# Changing a nanobody interface against a DUF721 protein

The nanobody covers part of a helix, a neighbouring strand and a loop containing glycine, tryptophan and aspartate on its target, a DUF721 domain-containing protein from Comamonadaceae. This surface mixes nonpolar side chains, acidic groups and exposed backbone.

Target sequence: MEAPYLAHFAERIGISNSLRIAIDDVLPIGIRAYVKAGPWDEGNWCLLAENNSVAAKLRQLQPTLEAHLRTKGWDIKSTRIKVVKTDNA

Starting nanobody: EVQLVESGGGLVQAGGSLRLSCAASGSIGYIINQRWYRQAPGKQRELVASISGSGRINYVDSVKGRFTISRDNAENTLYLQMNSLKPEDTAVYYCWDLRYSGGPKEYWGQGTQVTVSS

The predicted pose of the binder on its target:
Amino acid sequence: MEAPYLAHFAERIGISNSLRIAIDDVLPIGIRAYVKAGPWDEGNWCLLAENNSVAAKLRQLQPTLEAHLRTKGWDIKSTRIKVVKTDNA
Amino acid sequence: EVQLVESGGGLVQAGGSLRLSCAASGSIGYIINQRWYRQAPGKQRELVASISGSGRINYVDSVKGRFTISRDNAENTLYLQMNSLKPEDTAVYYCWDLRYSGGPKEYWGQGTQVTVSS
């Protein structure tokens, strides 16, 4: 028996990780450690920011990130930014 | 490994139609995106149309309403139906394929010549 949803799930994780790698050179070096791959689903990609400051920088970069990925051939319909840790400072 | 083979090019009079095919063979991966590009003599290669793995379609403005991209997943074949052809559509047409199989992998076809006479 095959598990089609499991195969698609594993591929979605791999695609998201590949997208994170693909944008690394576009991200300012000071924020790279604080930006993680999130869910990818049919062209909609979530980036995970460790705090609001990183998220704000990512939002300013979204058009550049999306254009960069599309130039490389990725199907990017939209990106969104989610903060995934509590800002405790 | 995936191999892409284009067919369906040729010489056609303006106003005519051609259907290009791009048959994929070899190992199967998840289709991320597929595209047709073209390159006219003395010009850079340009995007014509794309269809994503999820079926999202885009066209360059100069071909909208005249060209239709489609995919037959059962036959692993990408198509470009070209109607109302114009001399400016004359170019070598290339299929392009990005798949995920243990990592992203990009493939190009060898190209097929389309010549539209006035």

All structures and binding effects here are predicted by computation, and none comes from experiment. Residues are numbered sequentially along each chain, not by an antibody scheme. Each variant is made from, and compared with, the best design so far.

1. The binder changes from N to Q at position 33 and S to T at position 52. N33 in CDR1 hydrogen-bonds to the target's G73 backbone, and S52 in CDR2 to target D75. The result is a large predicted loss, with no reliable binding geometry. Glutamine may be too long for the backbone bond, although neither change is tested alone.

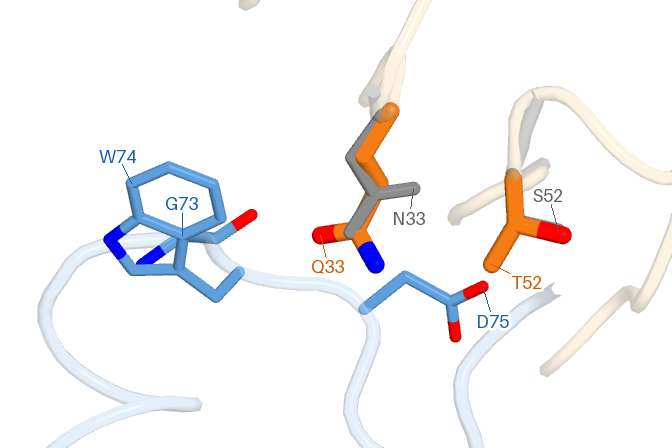
N to Q at position 33 and S to T at position 52 are overlaid on the earlier pose, with old side chains gray, new ones orange and target G73, W74 and D75 blue. These views use one predicted model apiece and draw its polar contacts as dashes; the text goes by what most predictions agree on, which may be fewer bonds.

2. The changes are Y to R at position 30, I to V at position 31 and S to N at position 101. Only Y30 steadily touches the target, at E11, I15 and W40. Predicted affinity decreases. R30 forms salt bridges with target E11 and E42 but leaves I15, suggesting that charge pairing does not replace the ring's packing.

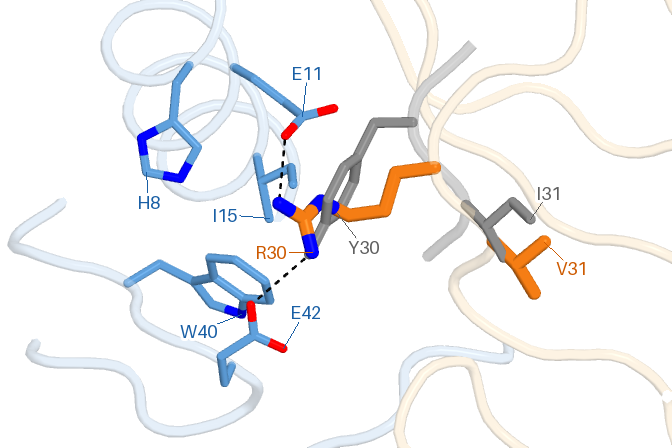
Y to R at position 30 and I to V at position 31 appear with target E11, I15, W40 and E42.

3. This variant combines S to Y at position 52 with Y to R at position 100. S52 bonds to target D75, while Y100 in CDR3 lies against the target helix at E11, G14 and I15. The pair is predicted to be deleterious. Y52 touches D75 without a hydrogen bond, R100 reaches only G14, and several other contacts disappear, so either change could be responsible.

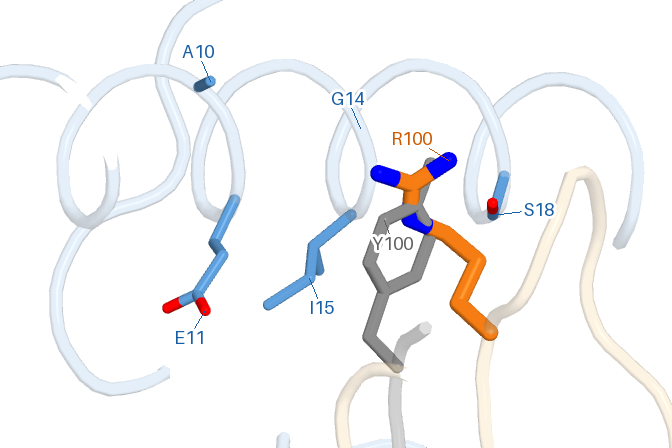
Y to R at position 100 appears with target E11, G14 and I15.

4. Next come I to W at position 32 and R to T at position 35. I32 rests against target W74, and R35 hydrogen-bonds to the target's R70 backbone. Predicted affinity decreases sharply, and no dependable complex emerges. Tryptophan may crowd the site, while threonine is probably too short to reach the backbone.

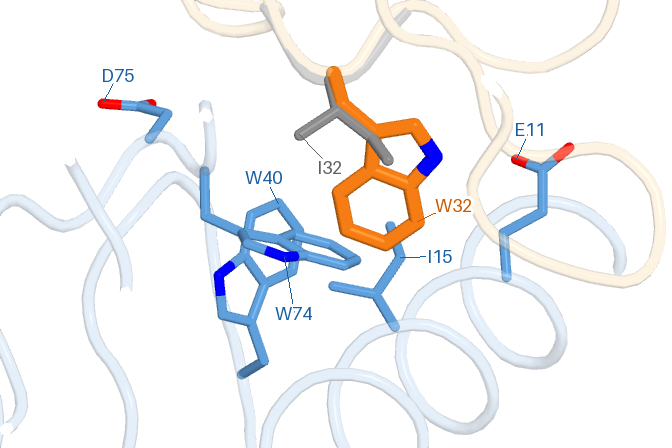
I to W at position 32 is overlaid on the earlier pose near target I15, W40 and W74.

5. I to L at position 32 accompanies L to Q at position 98. Both original residues touch target W74, and L98 also meets G73. A large predicted loss follows, with the binder's placement uncertain. A polar amide may be a poor partner for this nonpolar patch.

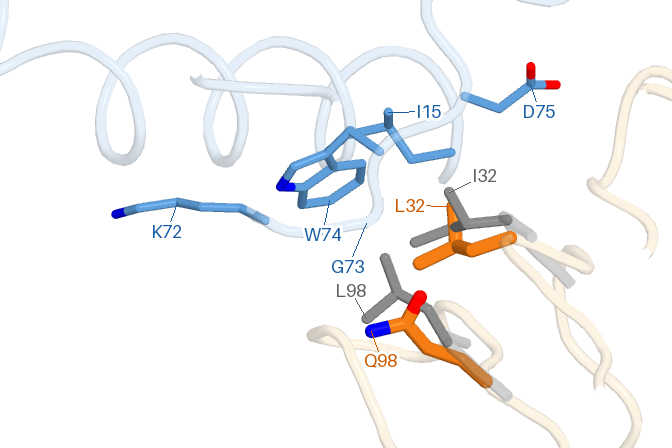
I to L at position 32 and L to Q at position 98 appear with target G73 and W74.

6. CDR2 changes from S to V at position 54 and R to I at position 56. S54 touches target E42, while R56 forms a salt bridge with target D75, bonds to the I76 backbone and touches K77. The variant is predicted to be strongly deleterious and has no trustworthy pose. Two hydrocarbon side chains probably suit this charged edge poorly.

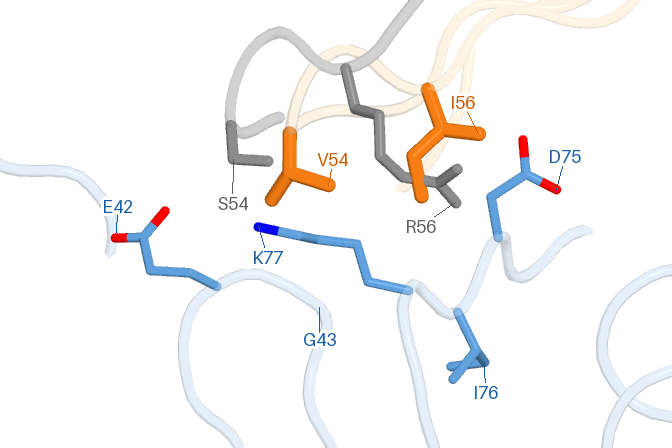
S to V at position 54 and R to I at position 56 appear with target E42, D75 and K77.

7. The changes are R to W at position 35, S to T at position 52 and S to Y at position 54. The old residues contact target R70, D75 and E42, respectively. Predicted affinity decreases greatly. The complex cannot be modelled reliably, but two large rings could plausibly disrupt the polar contacts.

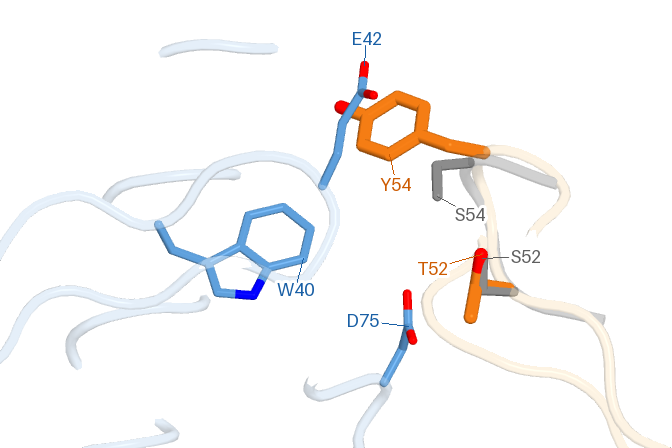
S to T at position 52 and S to Y at position 54 are overlaid on the earlier pose near target W40, E42 and D75.

8. This variant has N to Q at position 33, L to F at position 98 and E to D at position 106. N33 and L98 both meet target G73, whereas E106 has no lasting contact. The predicted loss is large, and the binding geometry is unresolved. Glycine allows a close approach, which may leave little room for larger binder side chains.

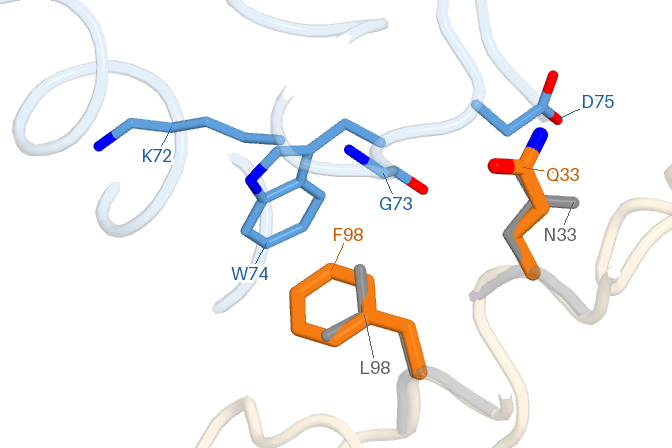
N to Q at position 33 and L to F at position 98 are overlaid on the earlier pose near target G73 and W74.

9. N to M at position 33 and R to Q at position 35 join Y to L at position 100. N33 and R35 bond to the target backbone, and Y100 covers the helix. Together they are predicted to be highly deleterious, leaving no credible pose. Methionine cannot reproduce asparagine's hydrogen bonding, though the other changes may also matter.

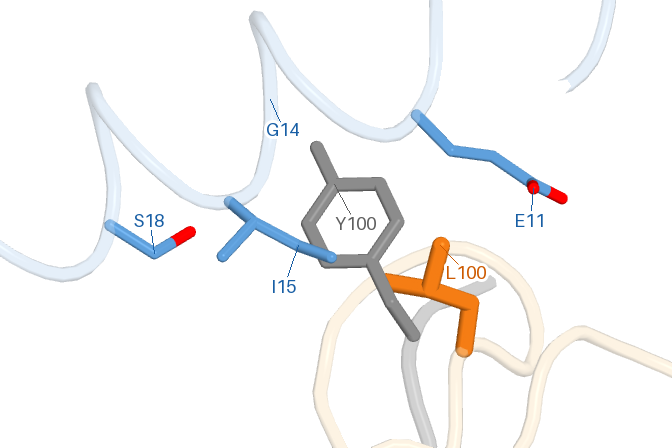
Y to L at position 100 is overlaid on the earlier pose near target E11, G14 and I15.

10. The changes are Y to I at position 30 and Y to T at position 100. Both tyrosines lie against target E11 and I15. Predicted affinity decreases steeply, and the binder cannot be placed with confidence. Short, branched side chains probably cover the helix less well than flat rings.

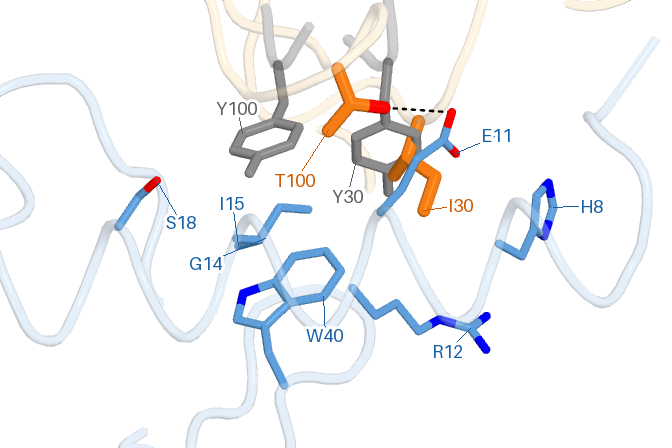
Y to I at position 30 and Y to T at position 100 appear with target E11, G14, I15 and W40.

11. This variant combines S to T at position 52, N to D at position 58 and L to M at position 98. S52 bonds to target D75, L98 touches target G73 and W74, and N58 has no steady partner. The result is a predicted gain, and all three changes are carried forward. T52 and M98 preserve the old contacts. Binder S54 adds a backbone bond to D75, while binder R56 leaves target I76 and lies against R70. A retained hydroxyl and a flexible nonpolar chain may help the loop fit, but no single change can be credited. Threonine at 52 is evidently acceptable here, which points toward the other changes in variants 1 and 7.

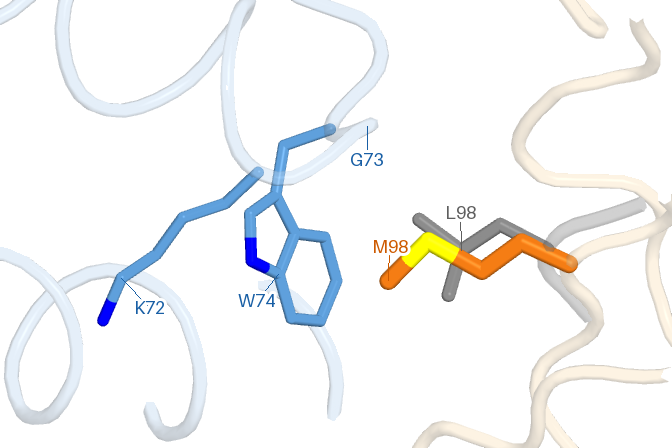
L to M at position 98 appears with target K72, G73 and W74.

12. Next are I to V at position 32 and R to Y at position 56. I32 touches target W74, and R56 sits against the similarly charged target R70. The pair is predicted to be roughly neutral and is not kept. Both contacts persist, and binder Y100 adds contacts with target W74 and the G14 backbone. Relief of repulsion might offset a smaller side chain at 32, or both changes may matter little.

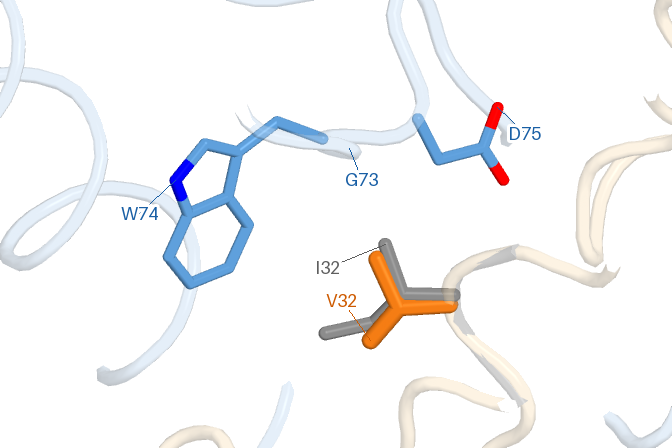
I to V at position 32 appears with target G73, W74 and D75.

13. The changes are I to L at position 32, T to S at position 52 and S to T at position 54. I32 meets target W74, T52 and S54 bond to target D75, and S54 also touches E42 and K77. Predicted affinity decreases. All these contacts survive, and binder Y100 gains a bond to the target's G14 backbone, so the contacts do not explain the result.

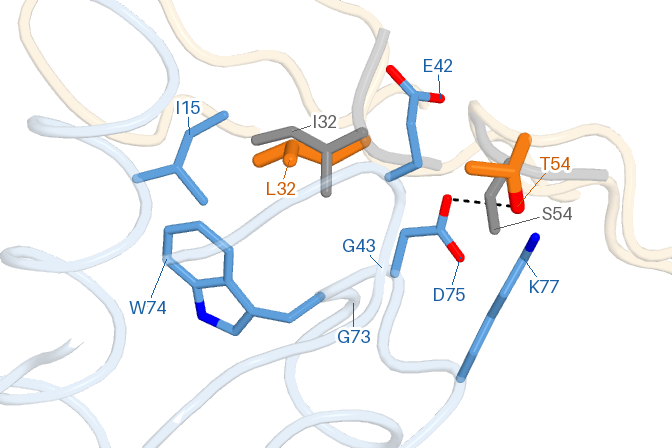
I to L at position 32 and S to T at position 54 appear with target E42, W74, D75 and K77.

14. I to T at position 32 comes with R to N at position 35 and T to N at position 52. The old residues engage target W74, R70 and D75, respectively. There is a large predicted loss, without a well-defined complex. Added polarity beside W74 and shorter reach at 35 are both plausible causes.

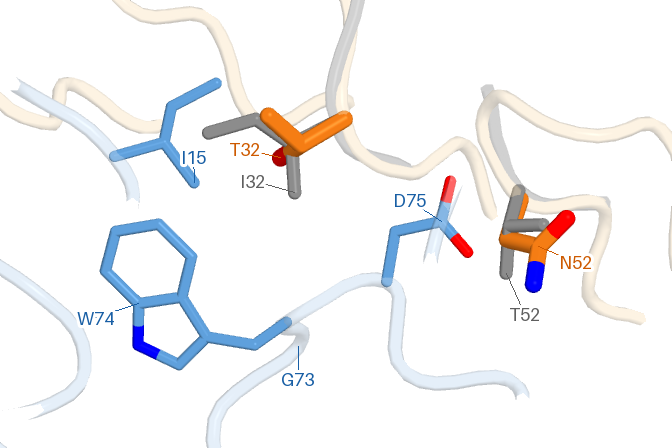
I to T at position 32 and T to N at position 52 are overlaid on the earlier pose near target W74 and D75.

15. This variant has I to L at position 31, R to K at position 35 and G to P at position 53. I31 has no steady contact, R35 bonds to the target's R70 backbone, and the G53 backbone bonds to target D75. The combination is predicted to be strongly deleterious. K35 loses contact, P53 merely touches D75, and binder T52 and S54 each lose a bond to D75, although R56 regains its salt bridge. Proline lacks a backbone NH, which probably disrupts this network, and positive charge alone seems insufficient at 35.

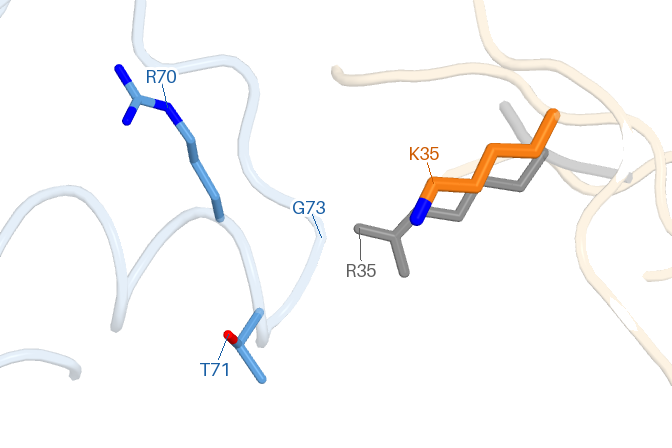
R to K at position 35 appears with target R70, T71 and G73.

16. The changes are Q to R at position 34 and R to Y at position 99. Neither old residue steadily touches the target. Predicted affinity increases, and both changes are kept. R34 only grazes target Y5, and Y99 makes no lasting contact. However, binder I31 now rests against target P4 and Y5 and forms a backbone-to-backbone bond with P4. The benefit may therefore be indirect, with one or both changes helping CDR1 engage the target's N-terminal loop.

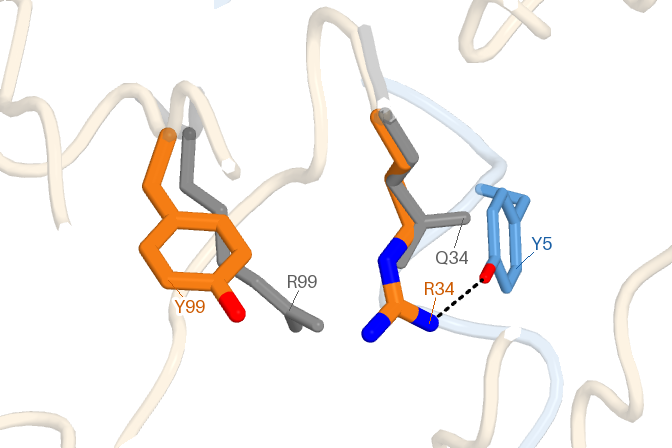
Q to R at position 34 and R to Y at position 99 appear with target Y5.

17. Y to N at position 30 is paired with R to H at position 35. Y30 now touches target Y5, L6 and A7 as well as E11, I15 and W40, while R35 bonds to the target backbone at R70 and T71. Predicted affinity decreases sharply, and no reliable pose remains. The smaller replacements probably cannot span these contacts.

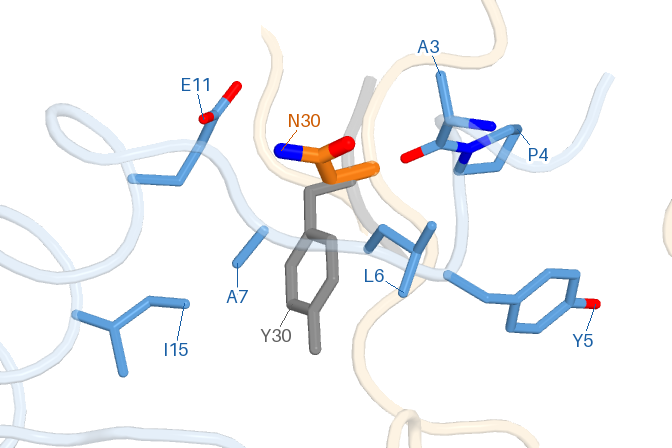
Y to N at position 30 is overlaid on the earlier pose near target Y5, L6, A7, E11 and I15.

Variant 16 is the best design overall, with a confidently modelled interface and a large predicted gain over the start. It carries Q to R at position 34, S to T at position 52, N to D at position 58, L to M at position 98 and R to Y at position 99.

Final nanobody: EVQLVESGGGLVQAGGSLRLSCAASGSIGYIINRRWYRQAPGKQRELVASITGSGRIDYVDSVKGRFTISRDNAENTLYLQMNSLKPEDTAVYYCWDMYYSGGPKEYWGQGTQVTVSS

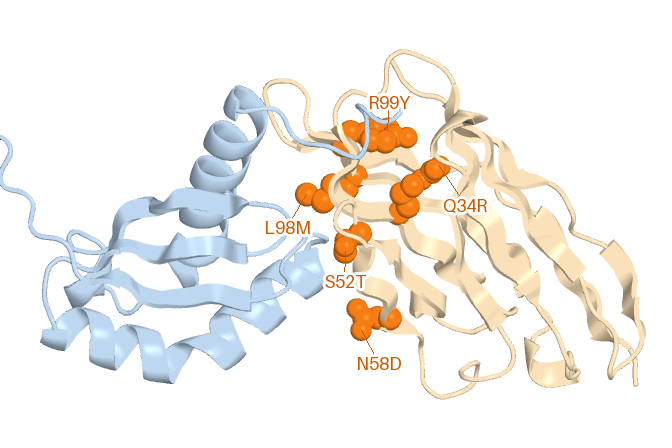
The final complex shows the target in pale blue, the binder in pale orange and side chains that differ from the start as orange spheres.

The predictions favor a binder with aromatic Y30 and Y100 over the target helix around I15, and medium-sized nonpolar side chains, I32 and M98, against target W74. They favor binder N33 and R35 for hydrogen bonds to the target backbone at G73, R70 and T71, and small residues, T52, G53 and S54, to surround target D75 with hydroxyl and backbone donors. Binder R34 and Y99 are favored as a pair, alongside contact between I31 and the target's N-terminal loop. Because the changes come in groups, the cautions are inferences, but the predictions argue against removing either helix-covering tyrosine, replacing N33 or R35, putting bulky or polar side chains at 32 or 98, and placing proline at 53.